# Side-chain substitutions in a nanobody against dihydroneopterin aldolase

The target is 7,8-dihydroneopterin aldolase from Alloprevotella.

Target sequence: MIEIALHQLQFYAFHGCLPQERVVGGDYTVDVHLILPDATTAIEEDDLNGTVNYAGVYEVVREEMEKPSNLLEHVCGRINRRLLTTFPLISAVTLTLTKVNPPIGAACLGASVTITTKREEV

Starting nanobody, numbered sequentially along the chain like the target: QVQLQESGGGLVQPGGSLRLSCIASGRTSSISRAGWFRQVPGKERTFVSGIGAILGNAYYVNSVKGRFTISRDRAKNTVYLQMNSLKPEDTAVYYCAAFDLLDLELYWGQGTQVTVSS

Modelled complex:
């Protein structure tokens, strides 16, 4: 079993329910954790077919982050579904999407949603 | 409660450069995201570029990518737009905007004219 992670991918995006969030945009981060239940080919044979390409994971995340949505949960759901359908070796995806400096009427460094999606749920 | 003042506009030839500045004053401690917009007479104000407050990630519309650079000096409460390789189609009034996290308002400057004459 391998766990693969991308830490603190940075994006500028236009998610949110406030019109101002759709007009100006802002900072977001994404943390991705992938579970690959069978890692034998990658560990023992140094074969790229036994693992998942980090750049390909980033491209899925980037493409979905470019689609403005009201809810961070909706964005996470799209990303997790696409990762599972795009990369057969993944059995589970845990994704944390953080809105940096969220507009909530108070000082706050970030608001996050974390969603775990398992292959059997897709 | 927040005032924004743009400067740095003017007349330039195609291929020239200008640097716009947007200085914030008043209650600036809760100002977060900021950006530049532009408006041609008779048309709606359109987004050009934005910058995040904390991580400083920048965004550019396709028509200005590679030519314009947004930056921020937090100590001076100033957002900049460096405009290089200017084209006649960049001619517009440029507005800065800033988002206040406490009152949830989007504040606008008065605008600065940029004219690129062929």
């Amino acid at each position: 079993m391998i766990e693969i992670a991308l830490h603190q991918l940075q994006f500028y995006a236009f998610h949110g329910c406030l019109p101002q969030e759709r007009v100006v945009g802002g900072d977001y981060t994404v943390d991705v954790h992938l579970i690959l239940p069978d890692a034998t080919t990658a560990i023992e044979e140094d074969d790229l077919n036994g693992t998942v390409n980090y750049a390909g994971v980033y491209e899925v995340v980037r493409e979905e982050m470019e689609k403005p949505s009201n809810l961070l949960e909706h964005v996470c759901g799209r990303i997790n579904r696409r990762l599972l359908t795009t990369f057969p070796l993944i059995s589970a995806v845990t994704l944390t999407l953080t809105k940096v400096n969220p507009p909530i009427g108070a000082a706050c460094l970030g608001a996050s949603v974390t969603i775990t999606t398992k292959r059997e749920e897709v | 409660q927040v005032q924004l003042q743009e400067s740095g506009g003017g007349l330039v030839q195609p291929g020239g450069s200008l640097r716009l500045s947007c200085i914030a004053s008043g209650r600036t401690s809760s100002i977060s995201r900021a950006g530049w917009f532009r408006q041609v007479p008779g048309k709606e104000r359109t987004f050009v570029s934005g910058i995040g407050a904390i991580l400083g990630n920048a965004y550019y519309v396709n028509s200005v990518k590679g030519r314009f650079t947004i930056s921020r000096d937090r100590a001076k409460n100033t957002v900049y737009l460096q405009m290089n390789s200017l084209k006649p189609e960049d001619t517009a009034v440029y507005y800065c905007a800033a988002f206040d996290l406490l009152d949830l308002e989007l504040y606008w400057g008065q605008g600065t004219q940029v004219t690129v004459s062929s």

All structures and effects described here were computed, and none was measured by experiment.

## 1. S32T + L55K

With S32T + L55K, the variant scored about level with the starting design, which remained the running best. In CDR1, Thr32 rested against target Asn101, which serine had only grazed. In CDR2, Leu55 had packed against target Gln10 and Asp27 and made a backbone hydrogen bond to the latter, whereas lysine found no stable partner. Binder Ile54 took up similar contacts, which may have offset the loss.

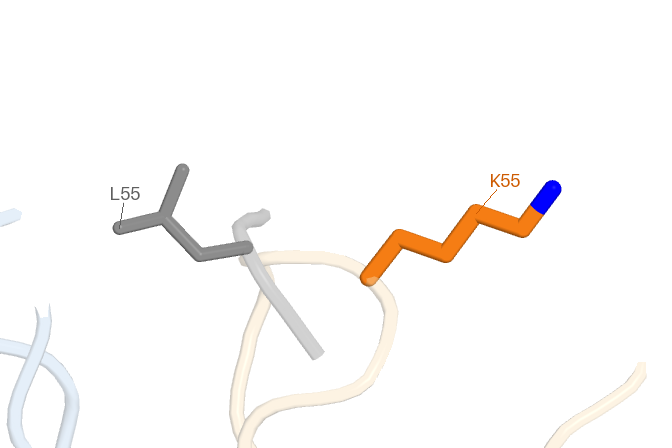
L55K, with the old binder laid onto the new pose and no target residue near enough to draw; close-ups show old side chains in gray, new ones in orange and target residues in blue. In every panel, a dashed line is a polar contact in that particular model; the discussion ignores those that don't recur across predictions.

## 2. I54T + L102I

The modelled interaction got stronger with I54T + L102I, and this variant became the running best. Ile54 in CDR2 had packed against target Val100 and Asn101. Threonine kept the valine contact and hydrogen-bonded to the asparagine, plausibly because its methyl and hydroxyl groups suit adjacent nonpolar and polar partners. In CDR3, Ile102 retained leucine's contact with target Ala106 but lost Gly105. The contributions of the two substitutions were not separated.

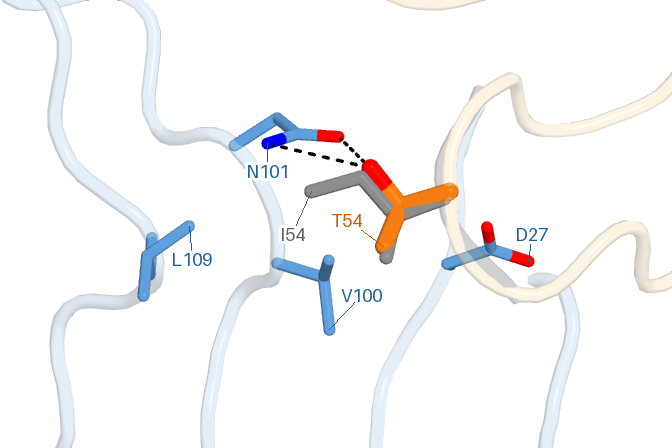
I54T beside target Asp27, Val100, Asn101 and Leu109.

## 3. N57T + L106N

N57T + L106N scored far below the running best. Asn57 in CDR2 had lain against target strand residues Gln10, Phe11, Tyr12 and Asp27. Threonine preserved the hydrogen bonds to Asp27 but no longer packed against it or Gln10. In CDR3, Asn106 settled against target Gln20, where leucine had lightly touched Gln20, Val23 and Val24. A poorer fit along the strands or a polar amide near the valines could have been responsible.

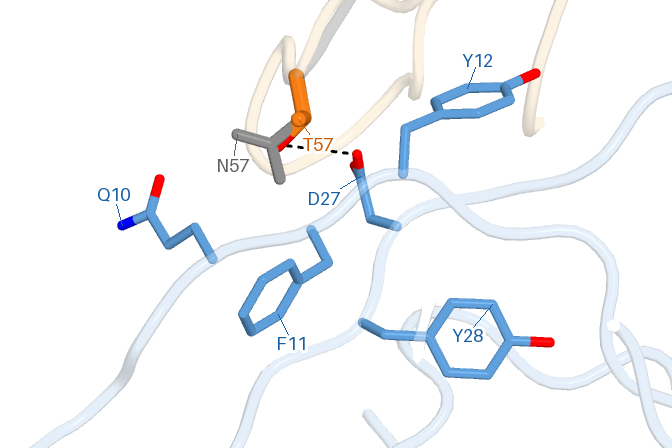
N57T with target Gln10, Phe11, Tyr12, Asp27 and Tyr28.

## 4. L106Y

On its own, L106Y made the modelled interaction much weaker. Tyrosine packed against Gln20 and Val24 of the target helix, which leucine had merely brushed, so lost contacts did not explain the result. The position may have been poorly suited to a large ring or a polar group.

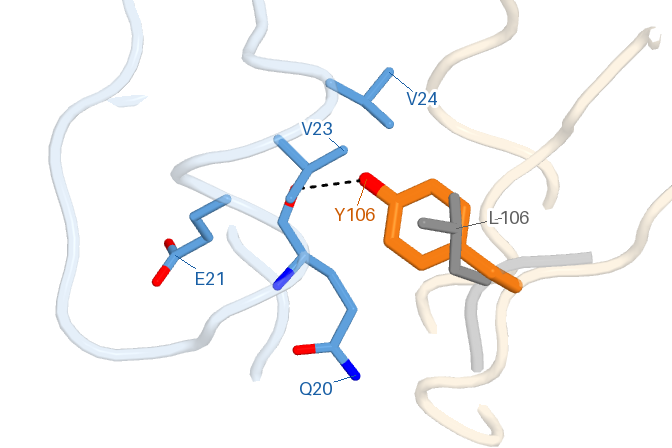
L106Y next to target Gln20, Glu21, Val23 and Val24.

## 5. N57A + L104I

The variant carrying N57A + L104I fell below the running best. Alanine gave up the hydrogen bonds from binder Asn57 to target Asp27 and made only glancing contact with the strands. In CDR3, Ile104 behaved like leucine, with a backbone hydrogen bond to target Gln20 and packing against Pro103. The contacts pointed to the missing asparagine as the likelier cause, although it was not tested alone.

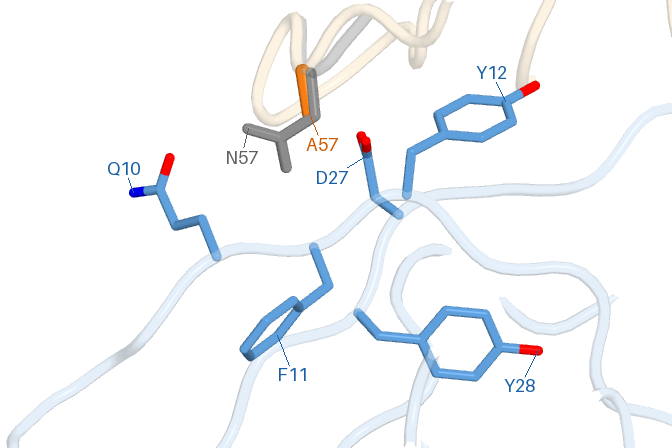
N57A facing target Gln10, Phe11, Tyr12, Asp27 and Tyr28.

## 6. L104A + L106I

A large weakening of the modelled interaction followed L104A + L106I. Binder Ala104 kept the backbone hydrogen bond to target Gln20 but lost leucine's contact with Pro103. Binder Ile106 lay more closely against target Gln20 and Val24 than leucine had. As with tyrosine, closer contact here accompanied a poorer result, suggesting that shape mattered as well as hydrophobicity, though the alanine may have shared the cost.

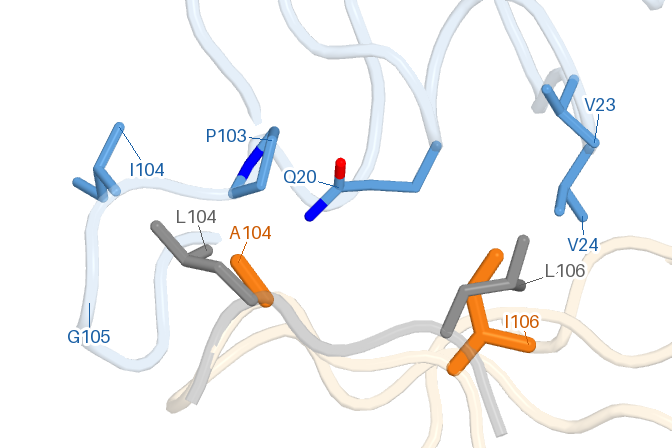
L104A + L106I among target Gln20, Val23, Val24, Pro103, Ile104 and Gly105.

## 7. G50K + G56S

G50K + G56S ranked far below the running best. These CDR2 glycines had been in marginal contact with the target, Gly50 at Tyr12 and Gly56 at Asp27. The variant could not be placed reliably, so its contacts were unknown. Glycine permits close approach and unusual backbone angles, and either property might have been needed.

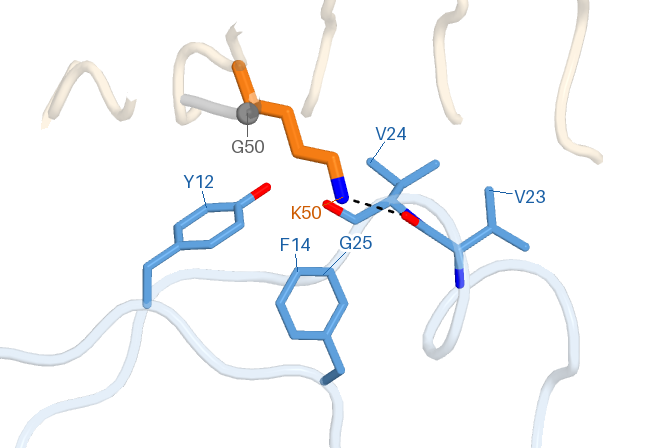
G50K with target Tyr12, Phe14, Val23, Val24 and Gly25.

## 8. S32G + L104A

Combining S32G + L104A weakened the modelled interaction. Binder Gly32 lost the contact that serine made with target Asn101 in the running best, and Ala104 again kept its backbone bond to target Gln20 while leaving Pro103. New backbone hydrogen bonds, from binder Thr54 to target Asn101 and binder Gly56 to target Asp27, apparently did not make up for these changes.

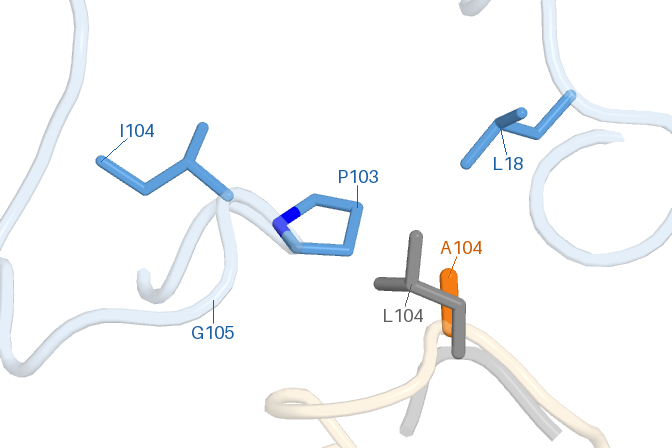
L104A near target Leu18, Pro103, Ile104 and Gly105.

## 9. L101I + L104G

L101I + L104G left the modelled interaction essentially unchanged and was not carried forward. In CDR3, Ile101 kept leucine's packing against target Asn101 and its main-chain hydrogen bond with Gly105, and also reached Pro103. Binder Gly104 lost both Pro103 and the bond to target Gln20. Isoleucine may have compensated at the proline, which could explain why this shortening of residue 104 was tolerated when the alanine variants were not.

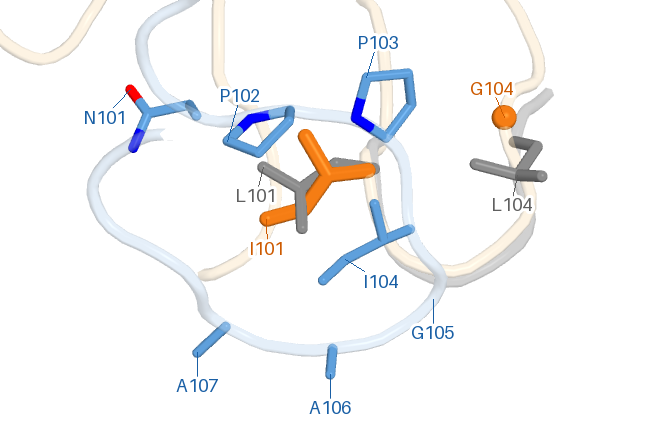
L101I + L104G along the target loop from Asn101 to Ala107.

## 10. R33S

R33S scored above the running best and replaced it. Arg33 in CDR1 had formed a salt bridge with target Glu21 in the starting design, but by this stage it lay against Val24 and Gly26 and hydrogen-bonded to the backbone of Asn101. Serine kept the Val24 contact and bonded to the backbone of target Gly25.

Binder Gly56 also regained a backbone bond to target Asp27, and binder Leu101 returned to Pro103, while binder Ser32 left Asn101. The gain could be assigned to this one substitution. A short hydroxyl probably satisfied the target backbone at less cost than a long, flexible side chain with an unpaired charge.

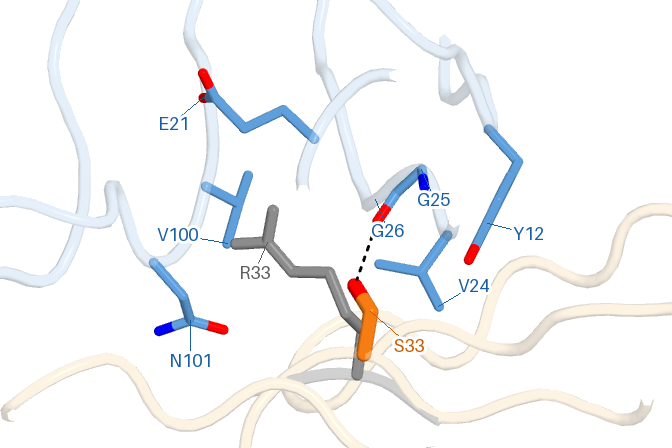
R33S with target Tyr12, Glu21, Val24, Gly25, Gly26, Val100 and Asn101.

## 11. G52L + L104Y

With G52L + L104Y, the modelled interaction became far weaker. Gly52 in CDR2 had skimmed target Tyr12 and Asp27, while binder Leu104 had engaged Gln20 and Pro103. No dependable binding arrangement emerged for the variant. Both substitutions added bulk, so crowding was possible at either site.

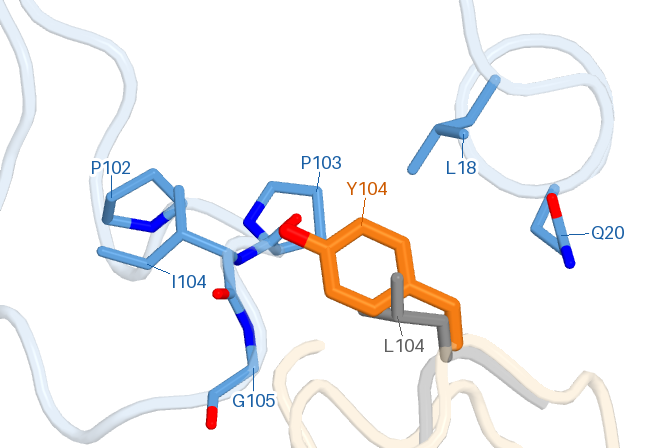
L104Y, with the variant laid onto the earlier design's pose, near target Leu18, Gln20 and Pro102 to Gly105.

## 12. G52V + A58Q

The G52V + A58Q variant scored well below the running best, by a large margin. Both substitutions enlarged small CDR2 residues that had just touched target Tyr12, and the position of the nanobody was again uncertain. Binder Gly52 was the site shared with the preceding variant, suggesting little room for a branched side chain there, although Gln58 could also have interfered.

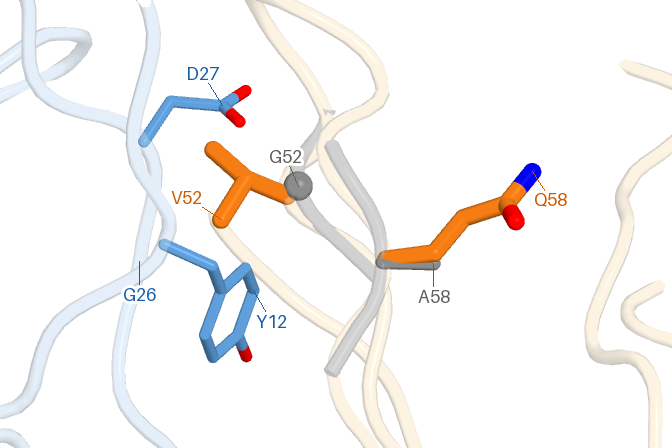
G52V + A58Q, with the variant laid onto the earlier design's pose, beside target Tyr12, Gly26 and Asp27.

## 13. L55V + L104F

L55V + L104F gave a weaker modelled interaction. Binder Val55 retained leucine's contacts with target Gln10, Asp27 and Val100. Binder Phe104 kept those with Gln20 and Pro103 and spread onto target Leu18, Ile104 and Gly105. Binder Asn57 stopped packing against target Asp27, but most contact changes were gains and offered no clear explanation for the decline.

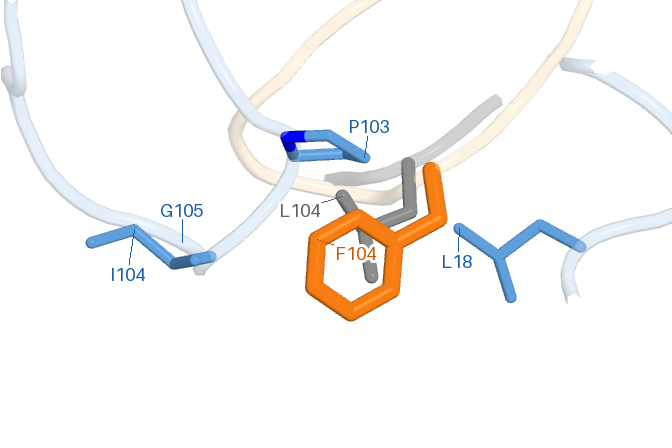
L104F against target Leu18, Pro103, Ile104 and Gly105.

## 14. G52S + L55V

For G52S + L55V, the result lay far below the running best, and the complex could not be modelled with confidence. Binder Val55 had preserved leucine's contacts in the preceding variant, so suspicion fell on Ser52. Leucine, valine and serine at this position had each accompanied an uncertain placement. Although none was tested alone, the pattern suggested that only glycine fitted beside target Tyr12 and Asp27, or supported the required CDR2 conformation.

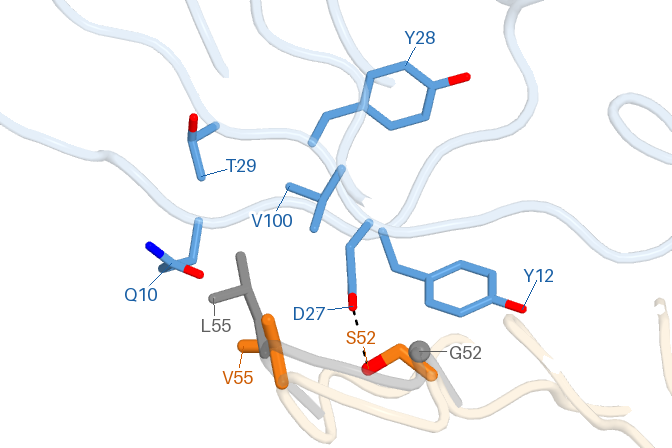
G52S + L55V with target Gln10, Tyr12, Asp27, Tyr28, Thr29 and Val100.

## 15. Y59T

Y59T scored on a par with the running best, and tyrosine was retained. At this CDR2 position, threonine packed against target Tyr12 and Phe14 just as tyrosine had. These target rings evidently did not require an aromatic partner.

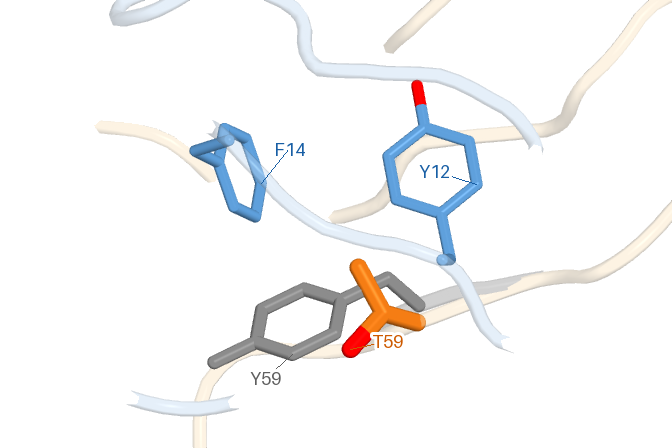
Y59T beside target Tyr12 and Phe14.

## 16. F99A + L101S

F99A + L101S strengthened the modelled interaction, and the variant became the running best. In CDR3, Phe99 had covered target Gln20, Val24 and Pro103, of which alanine kept only Gln20. Binder Ser101 gave up leucine's packing against target Asn101 and Pro103 but preserved the main-chain bond with Gly105.

Elsewhere in the binder, Asp100 gained a backbone hydrogen bond to target Gln20, framework Phe37 reached Val24, and Ser32 returned to Asn101. Binder Ser33 lost its Val24 contact, and Gly56 its bond to Asp27. Removing bulk may have let the nanobody settle more favorably, but neither substitution could be credited individually.

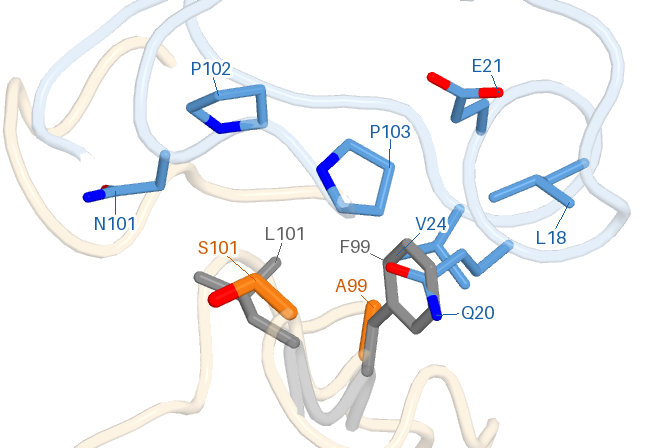
F99A + L101S with target Leu18, Gln20, Glu21, Val24, Asn101, Pro102 and Pro103.

## The resulting design

The best design overall carried R33S + I54T + F99A + L101S + L102I. It scored far above the starting nanobody, and its interface was predicted with confidence.

Final sequence: QVQLQESGGGLVQPGGSLRLSCIASGRTSSISSAGWFRQVPGKERTFVSGIGATLGNAYYVNSVKGRFTISRDRAKNTVYLQMNSLKPEDTAVYYCAAADSIDLELYWGQGTQVTVSS

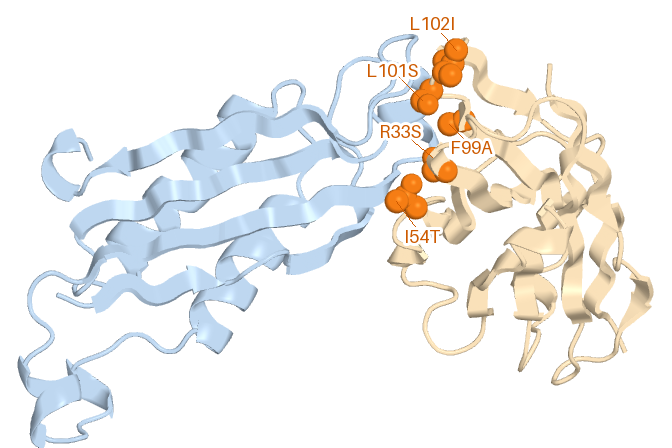
The final complex, with the target in pale blue, the binder in pale orange and side chains that differ from the start as orange spheres.

## What the predictions favored

Along the target strands, the predictions favored a CDR2 that hydrogen-bonded to Asp27 through the backbone of Thr54, Leu55 and Asn57. Asn57 added side-chain bonds to target Asp27 and the Phe11 backbone, while Thr54 paired packing on target Val100 with a bond to Asn101. Binder position 59 accepted tyrosine or threonine.

Near the target helix, the favored binder offered hydrophobic Phe37 and Leu106 to Val23 and Val24, framework Phe47 to nearby Phe14, and a short Ser33 to the Gly25 backbone. CDR3 used its main chain to bond with target Gln20 and Gly105. Small residues at binder positions 99 and 101 did well together, with Ile102 and Leu104 supplying aliphatic contact to target Ala106 and Pro103.

The predictions argued against replacing binder Gly52, Asn57 or Leu106, and against changing Gly50 and Gly56 together, though of these only L106Y was tested alone. Extra bulk also fared poorly: aromatic rings at binder positions 104 and 106 added contacts in variants whose modelled interaction was weaker.